Side-chain replacements in a minibinder against a sea star leucine-rich repeat protein

A site that mixes nonpolar side chains, charged groups and loop backbone poses a chemical problem: a binder must cover the nonpolar surface without stranding the polar groups beside it. The target here was a leucine-rich repeat-containing protein 20-like from Asteroidea, and the binder was a 65-residue helical miniprotein. All structures and binding changes described are model predictions, not experimental observations.

Target sequence: MRIVSMAAGDVTRVVHRCEQASEDCKLDLSHCLLTAFPDAVFHLTRHTTIESCDLSHNLLKKLPAKFAATFVHLKVLDLSSNKLESLQDGLSRLHDLQTLNLANNVLTVFPAAIISSLPKLEVLNLQNNSISDVDCQCLSTASSTLQEINLEGNPLTNNCRTLLKDVMEVNIKMTHSDEH

Starting binder sequence: DEIEKFVRSLIKTDPNLAAQILINLFIEDKEKYANSDEIKSIASEFEDEELRKAFLKVIKDIEED

Structure prediction before any mutation:
């Protein structure tokens, strides 16, 4: 039973945000106190092609499996400042995605498989997560459109930092290791 | 009967949660609640006009789907 996940967010705010999305193809569900993505949103937005979705500043631990199958035309997805521990494989279905913001979550594993399967991804923000290693081989095989990865504020090992400096295909931001 | 009593008691104490529960019940069993005067009667118990309007909009959109 999913009563807790069904008790998501401020109903009035969510409905108003879905109505606004019909005007500009941008679904802004930021700051809605969401513990789960509300199933009603799929119904309320069924006649709008959503190109941008802001889910930042909520309490999400995951997205429903239906999310990526429904919002297939997303170009921008902001999931920053949530409680995400991992990404679901289904996100690879977002074939038009250009910007993915995952900053300020609790990810421990670099989402290599999903990122390598996103053919139009240009910017990936993973700032302030708990990632210690990155498979640098996945970055050399990533889509030719990937321009920037922000890994600042992650506990990268020194070996990982050294290997990432040799990656030439992508601008990688990471926190300098302090000598102190 | 027991579910209806629980939801009606929530309308007074936690109307946002009551609205969420009713919406999710309607999504899961649309035929059971379709064209139900009970849903509309329950909606009239929401004192907050904005919440009542939002609730009814969701129910209407689902019925027309």
């Amino acid at each position: 039973m999913r009563i807790v996940s069904m008790a998501a967010g401020d109903v009035t705010r969510v409905v108003h945000r879905c109505e606004q999305a019909s005007e500009d193809c941008k679904l802004d569900l930021s700051h809605c106190l969401l513990t789960a993505f509300p199933d009603a949103v799929f119904h309320l937005t069924r006649h709008t092609t959503i190109e941008s979705c802001d889910l930042s500043h909520n309490l999400l631990k995951k997205l429903p499996a239906k999310f990526a199958a429904t919002f297939v035309h997303l170009k921008v997805l902001d999931l920053s400042s949530n409680k995400l521990e991992s990404l679901q494989d289904g996100l690879s279905r977002l074939h038009d995605l250009q910007t993915l913001n995952l900053a300020n979550n609790v990810l421990t594993v670099f989402p290599a498989a999903i990122i390598s399967s996103l053919p139009k991804l240009e910017v990936l923000n993973l700032q302030n997560n708990s990632i210690s290693d990155v498979d640098c081989q996945c970055l050399s095989t990533a889509s030719s459109t990937l321009q920037e990865i922000n890994l600042e504020g992650n506990p990268l090992t020194n070996n990982c930092r050294t290997l990432l400096k040799d990656v030439m295909e992508v601008n990688i931001k990471m926190t300098h290791s302090d000598e102190h | 009967d027991e579910i209806e009593k629980f939801v009606r008691s929530l309308i007074k104490t936690d109307p946002n949660l009551a609205a969420q529960i009713l919406i999710n019940l309607f999504i899961e069993d649309k035929e059971k609640y379709a064209n139900s005067d009970e849903i509309k009667s329950i909606a009239s118990e929401f004192e907050d006009e904005e919440l009542r309007k939002a609730f009814l909009k969701v129910i209407k959109d689902i019925e027309e789907d």

At the start, the binder's second helix lay along the target's loop around Met6 to Gly9 and reached Asp39 and Ala40. Its fourth helix and tail ran from target Val11 and Val15 to His43, Leu44 and Arg46. Each variant was compared with the baseline, the best design up to that point. All replacements were in the binder.

Ala54Ser ranked lower than the starting design. Alanine, in the fourth helix, had rested against target Val15; serine kept that contact and also reached target Thr12. The added hydroxyl probably suited this nonpolar spot less well than a plain methyl group.

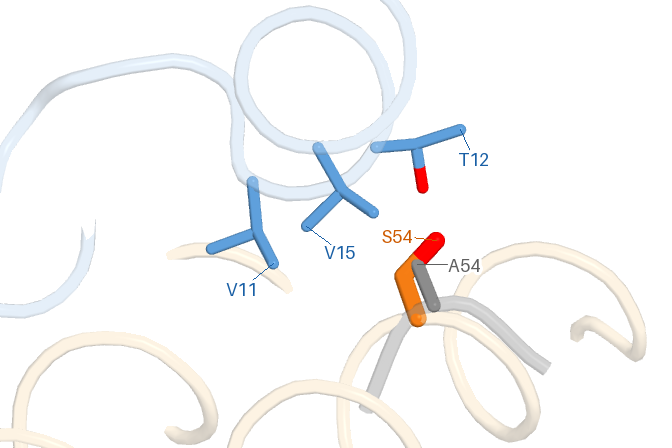
Ala54Ser beside target Val11, Thr12 and Val15, with the old side chain gray, the new one orange and target residues blue, as in every close-up. The close-ups each come from a single predicted structure, whose polar contacts are dashed; a bond that most other predictions lack is treated as absent in the text.

Phe6Leu + Leu25Ala left the ranking essentially unchanged. Neither position, in the first and second helices respectively, touched the target consistently before or after, which may explain why smaller side chains were tolerated. The baseline was retained.

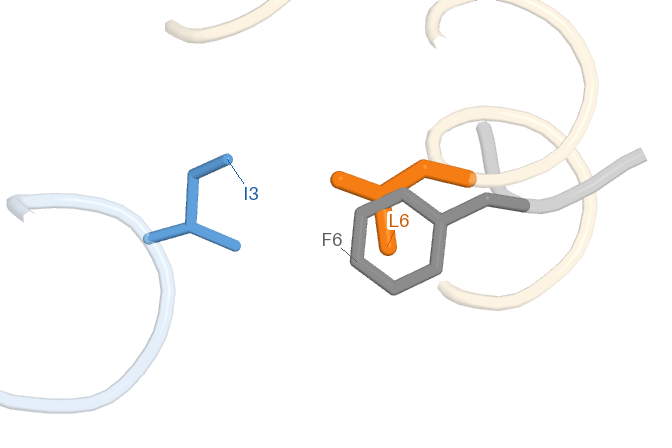
Phe6Leu, drawn with target Ile3.

With Glu50Val + Leu51His, the modelled interface deteriorated sharply, and the binder could no longer be placed reliably. In the fourth helix, Glu50 had only grazed target Thr12 and His16, whereas Leu51 had lain against Val11. Exchanging that leucine for a polar ring was the likelier cause, although the two replacements were not separated.

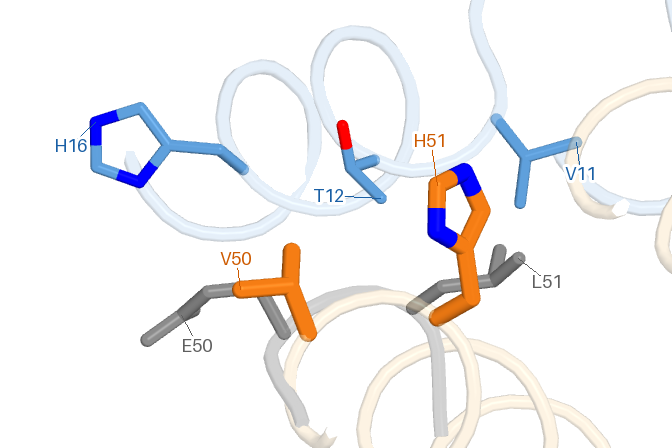
Leu51His and Glu50Val near target Val11, Thr12 and His16.

Ala19Ser + Asn24Tyr was far less likely to bind, by the model, and gave no dependable complex. In the second helix, Ala19 had lain at the fringe of target Val11 and Asn24 against Met6. Either a hydroxyl near the valine or a bulky ring against the loop could have been responsible.

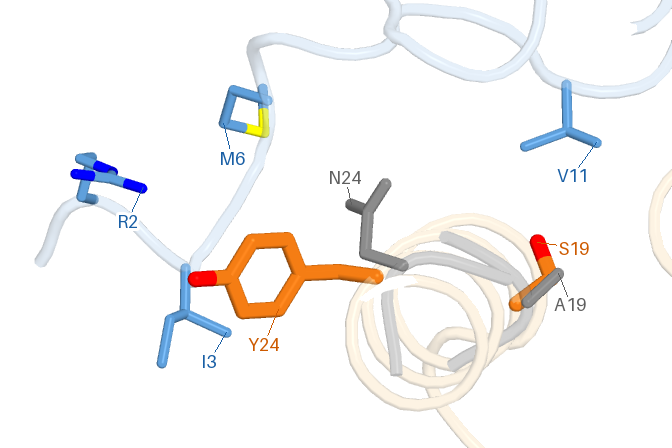
Asn24Tyr and Ala19Ser with target Arg2, Ile3, Met6 and Val11.

Asn24Ile + Leu51Asn ranked far lower, with the binding geometry left uncertain. The pair put a branched hydrocarbon where asparagine had met target Met6, and an amide where leucine had covered Val11. Loss of nonpolar cover on the valine was again a plausible explanation, but position 24 may have contributed.

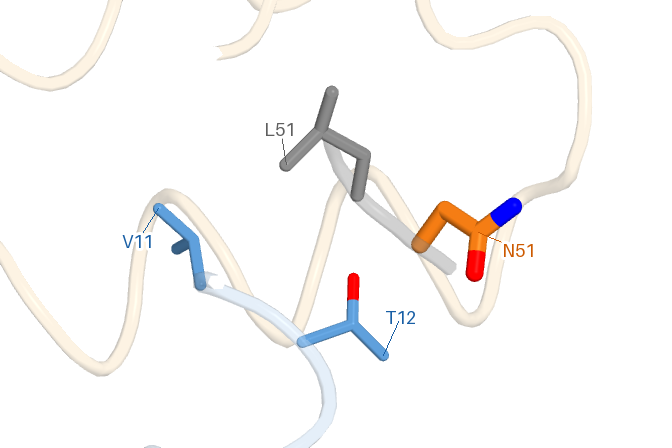
Leu51Asn near target Val11 and Thr12, with the variant laid onto the earlier design's pose.

Asn16Tyr alone made the design much less likely to bind, by the model. Asn16, in the second helix, had hydrogen-bonded to the backbone of target Gly9 and Val11, and no credible arrangement emerged without it. A compact amide can both donate and accept hydrogen bonds close to a main chain, a geometry that tyrosine presumably could not reproduce.

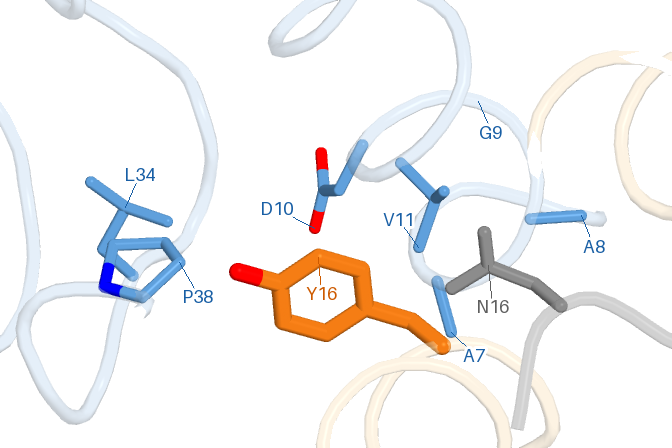
Asn16Tyr among target Ala7, Ala8, Gly9, Asp10, Val11, Leu34 and Pro38.

Ile62Val improved the modelled interface and became the baseline. Valine, one carbon shorter, kept isoleucine's contact with target His43. Nearby, binder Val58 gained contact with target Ala40 and binder Asp61 formed a salt bridge with target Arg46, while binder Gln20 lost touch with target Ala7. The smaller side chain may have let the end of the fourth helix settle more closely.

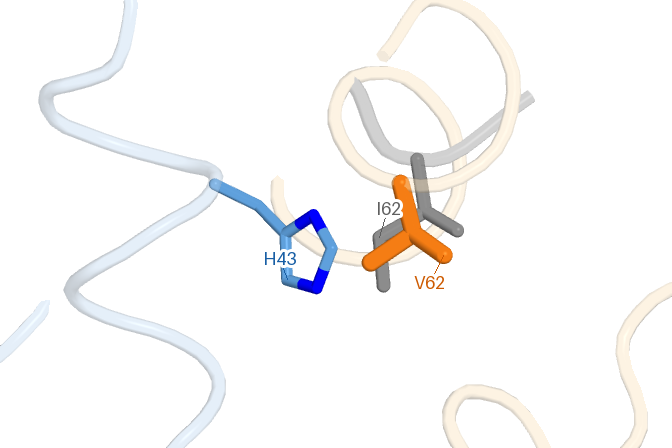
Ile62Val against target His43.

Gln20Tyr + Asp65Gln ranked far below this baseline and had no well-defined placement. Gln20, in the second helix, had contacted target Ala8 and Val11 and hydrogen-bonded to the Gly9 backbone. The terminal Asp65 had hydrogen-bonded to target His43 and lain against Arg46. Either crowding at the loop or loss of a negative side chain near the arginine could account for the result.

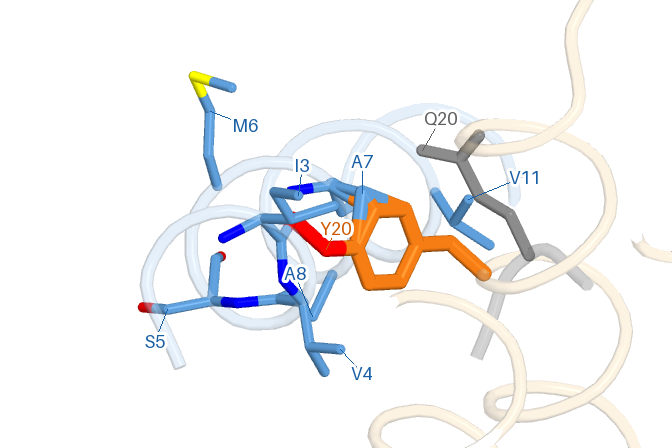
Gln20Tyr alongside target Ile3 through Ala8, and Val11.

For Glu50Ile + Asp65Leu, the modelled interface deteriorated severely, leaving the binder's position unresolved. Both acidic side chains became hydrocarbons. Glu50 had made only marginal contact with target Thr12 and His16, so suspicion fell mainly on position 65, where leucine could not supply aspartate's side-chain hydrogen bond to target His43.

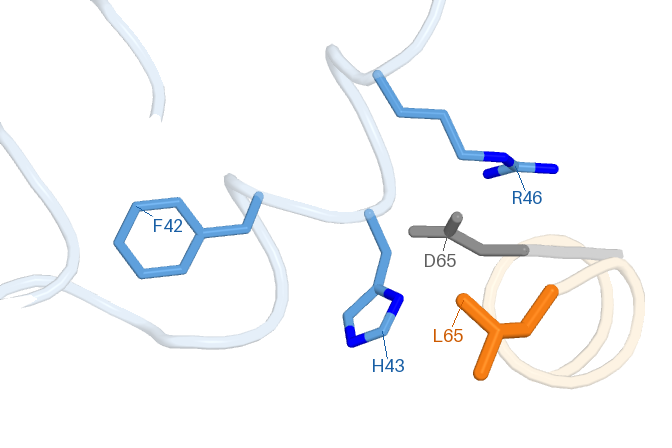
Asp65Leu near target Phe42, His43 and Arg46.

Leu51Thr ranked lower. Threonine lost leucine's contact with target Val11 and only brushed Thr12, while binder Ala54 picked up contacts with both. That adjustment apparently did not compensate. Together with the histidine and asparagine variants, this single replacement suggested that position 51 needed a sizeable nonpolar side chain.

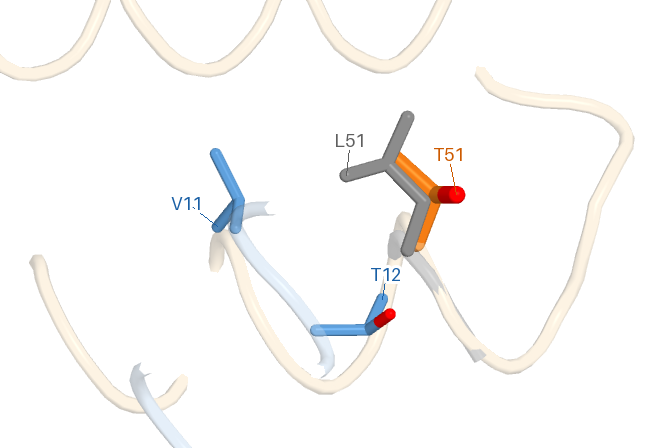
Leu51Thr beside target Val11 and Thr12.

Ile27Leu + Val62Gln was much less likely to bind, by the model, and no trustworthy complex was obtained. Ile27, in the second helix, had fitted against target Asp39, Ala40 and His43, and Val62 had also met His43. Altered branching at one position and a longer polar chain at the other may each have disturbed the fit around the histidine.

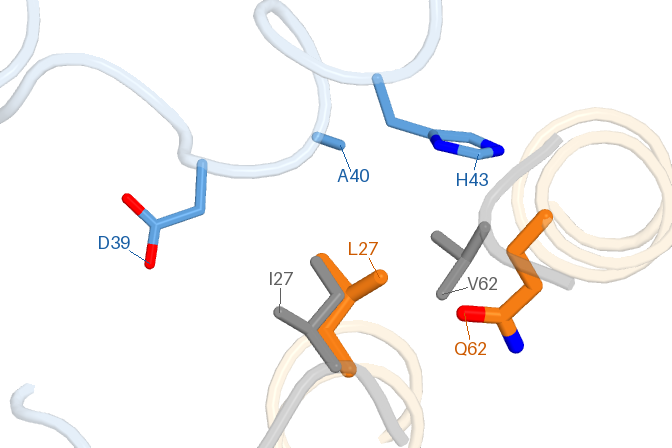
Ile27Leu and Val62Gln around target Asp39, Ala40 and His43.

Asn16Leu + Ile27Arg ranked far lower, with no settled binding mode. Leucine resembles asparagine in size but has no side-chain groups to bond to the backbone of target Gly9 and Val11. Arginine might have paired with target Asp39, but it replaced the compact isoleucine that had also covered Ala40 and His43. Their separate effects remained unknown.

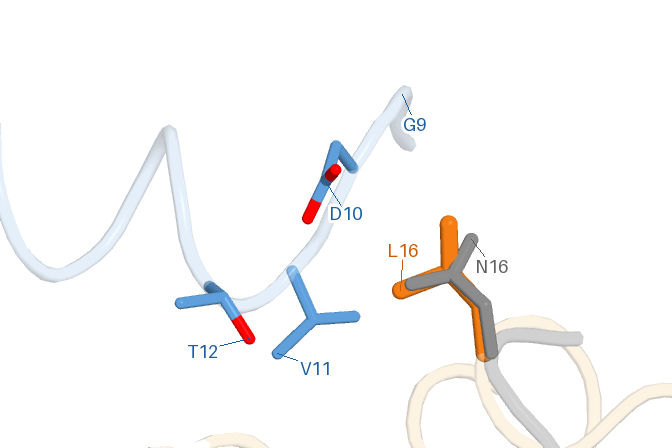
Asn16Leu near target Gly9, Asp10, Val11 and Thr12, with the variant superposed on the earlier design's pose.

Gln20Asn + Asp61Ala was more likely to bind, by the model, and was carried forward as the baseline. The shorter amide at position 20 kept the hydrogen bond to the target's Gly9 backbone and the Val11 contact, and met Ala7 instead of Ala8. Ala61, in the fourth helix, gave up the salt bridge to target Arg46 but stayed against Leu44 and added His43. Binder Lys57 left target Leu44 and formed a salt bridge with Glu19. A closer fit at either position could have helped, so neither replacement could be credited alone.

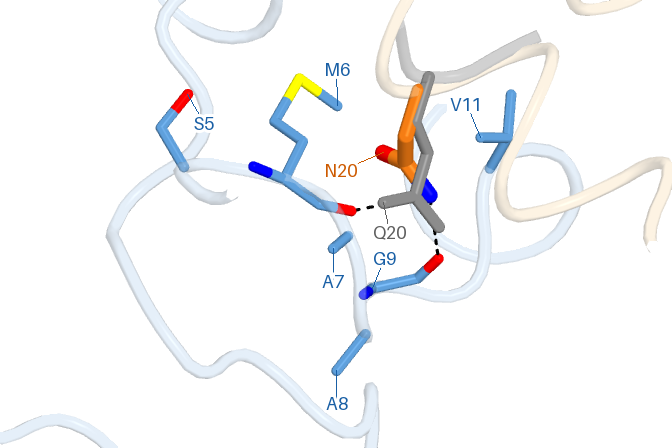
Gln20Asn with target Ser5 through Gly9, and Val11.

The modelled interface deteriorated with Glu28Asn + Ala54Thr. Position 28, in the second helix, went from no consistent contact to grazing target Met6. Thr54 kept Val15 and added Val11, and binder Glu50 gained target Thr12. However, binder Lys57 lost its close contacts with target Val15 and Glu19, and binder Val58 lost target Ala40. As with serine, a larger, hydroxyl-bearing residue at position 54 seemed a poor fit, though Asn28 may have played a part.

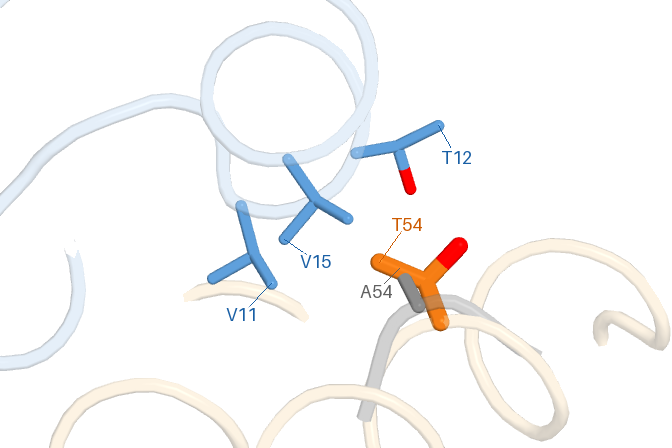
Ala54Thr next to target Val11, Thr12 and Val15.

Lys57Glu + Val62Glu ranked far lower, and the model could not locate the binder with any certainty. Lys57 had lain across target Val15 and paired with Glu19, so reversing its charge probably introduced repulsion. Glu62 placed another carboxylate where valine had met target His43, not far from Asp39. Either could have been damaging.

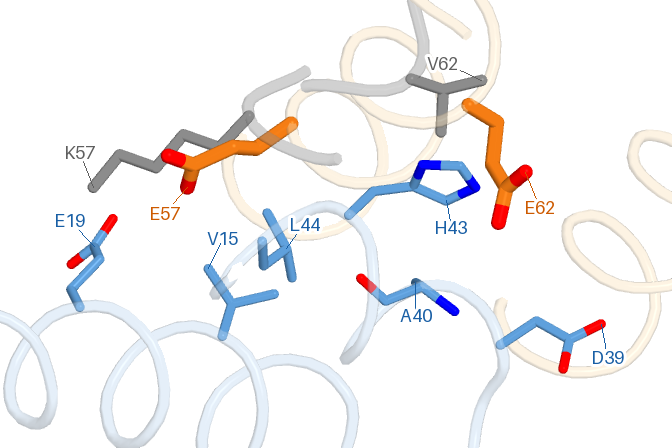
Lys57Glu and Val62Glu with target Val15, Glu19, Asp39, Ala40, His43 and Leu44.

Asn20Leu + Ile27Leu was less likely to bind, by the model. Leu20 contacted target Ala8 and Val11 but lost the Ala7 contact and the hydrogen bond to the Gly9 backbone. Leu27 only skimmed target Asp39, Ala40 and His43, where isoleucine had fitted closely. Both losses plausibly contributed, and the baseline was kept.

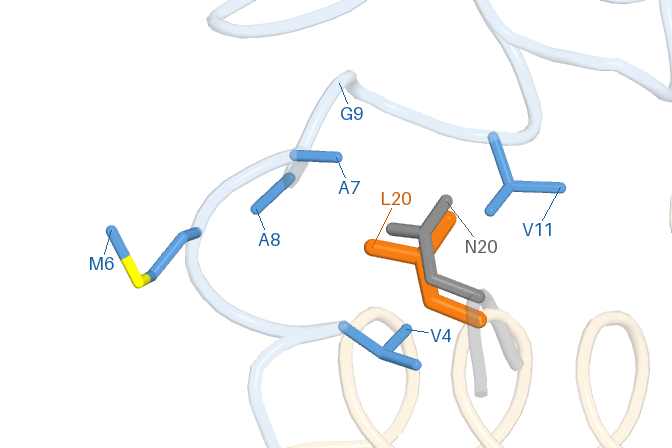
Asn20Leu near target Val4, Met6 through Gly9, and Val11.

The best design overall was Gln20Asn + Asp61Ala + Ile62Val, which ranked far higher than the start and had a confidently predicted interface. In it, binder Glu64 formed a salt bridge with target Arg46, and binder Ile3 and Ile21 contacted the target's N-terminal residues.

Final binder sequence: DEIEKFVRSLIKTDPNLAANILINLFIEDKEKYANSDEIKSIASEFEDEELRKAFLKVIKAVEED

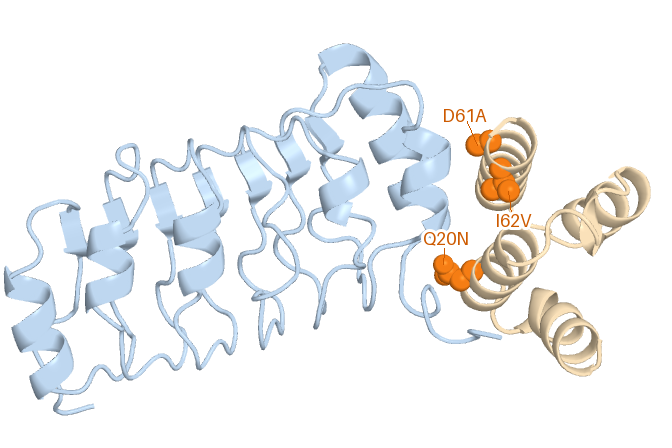
The whole final complex, with the target pale blue, the binder pale orange and side chains that differ from the start as orange spheres.

For this target, the predictions favored small amides at binder positions 16 and 20, hydrogen-bonded to the target backbone around Gly9. They favored nonpolar side chains of matched size along the helices: Leu51 on target Val11, Ala54 on Val15, Ile27 on Asp39, Ala40 and His43, and Val58, Ala61 and Val62 across Ala40, His43 and Leu44. Charge was accommodated at the margins, with Lys57 facing target Glu19 and the acidic Glu64 and Asp65 near Arg46 and His43.

The predictions argued against tyrosine or leucine at positions 16 and 20, polar residues at 51, 54 and 62, replacing Asn24 or Ile27, reversing the charge at 57 and removing the acid at 65. Only the preferences at 16, 51 and 54 and the gain from Val62 were supported by single replacements; the others rested on paired changes or modelled contacts and were less certain.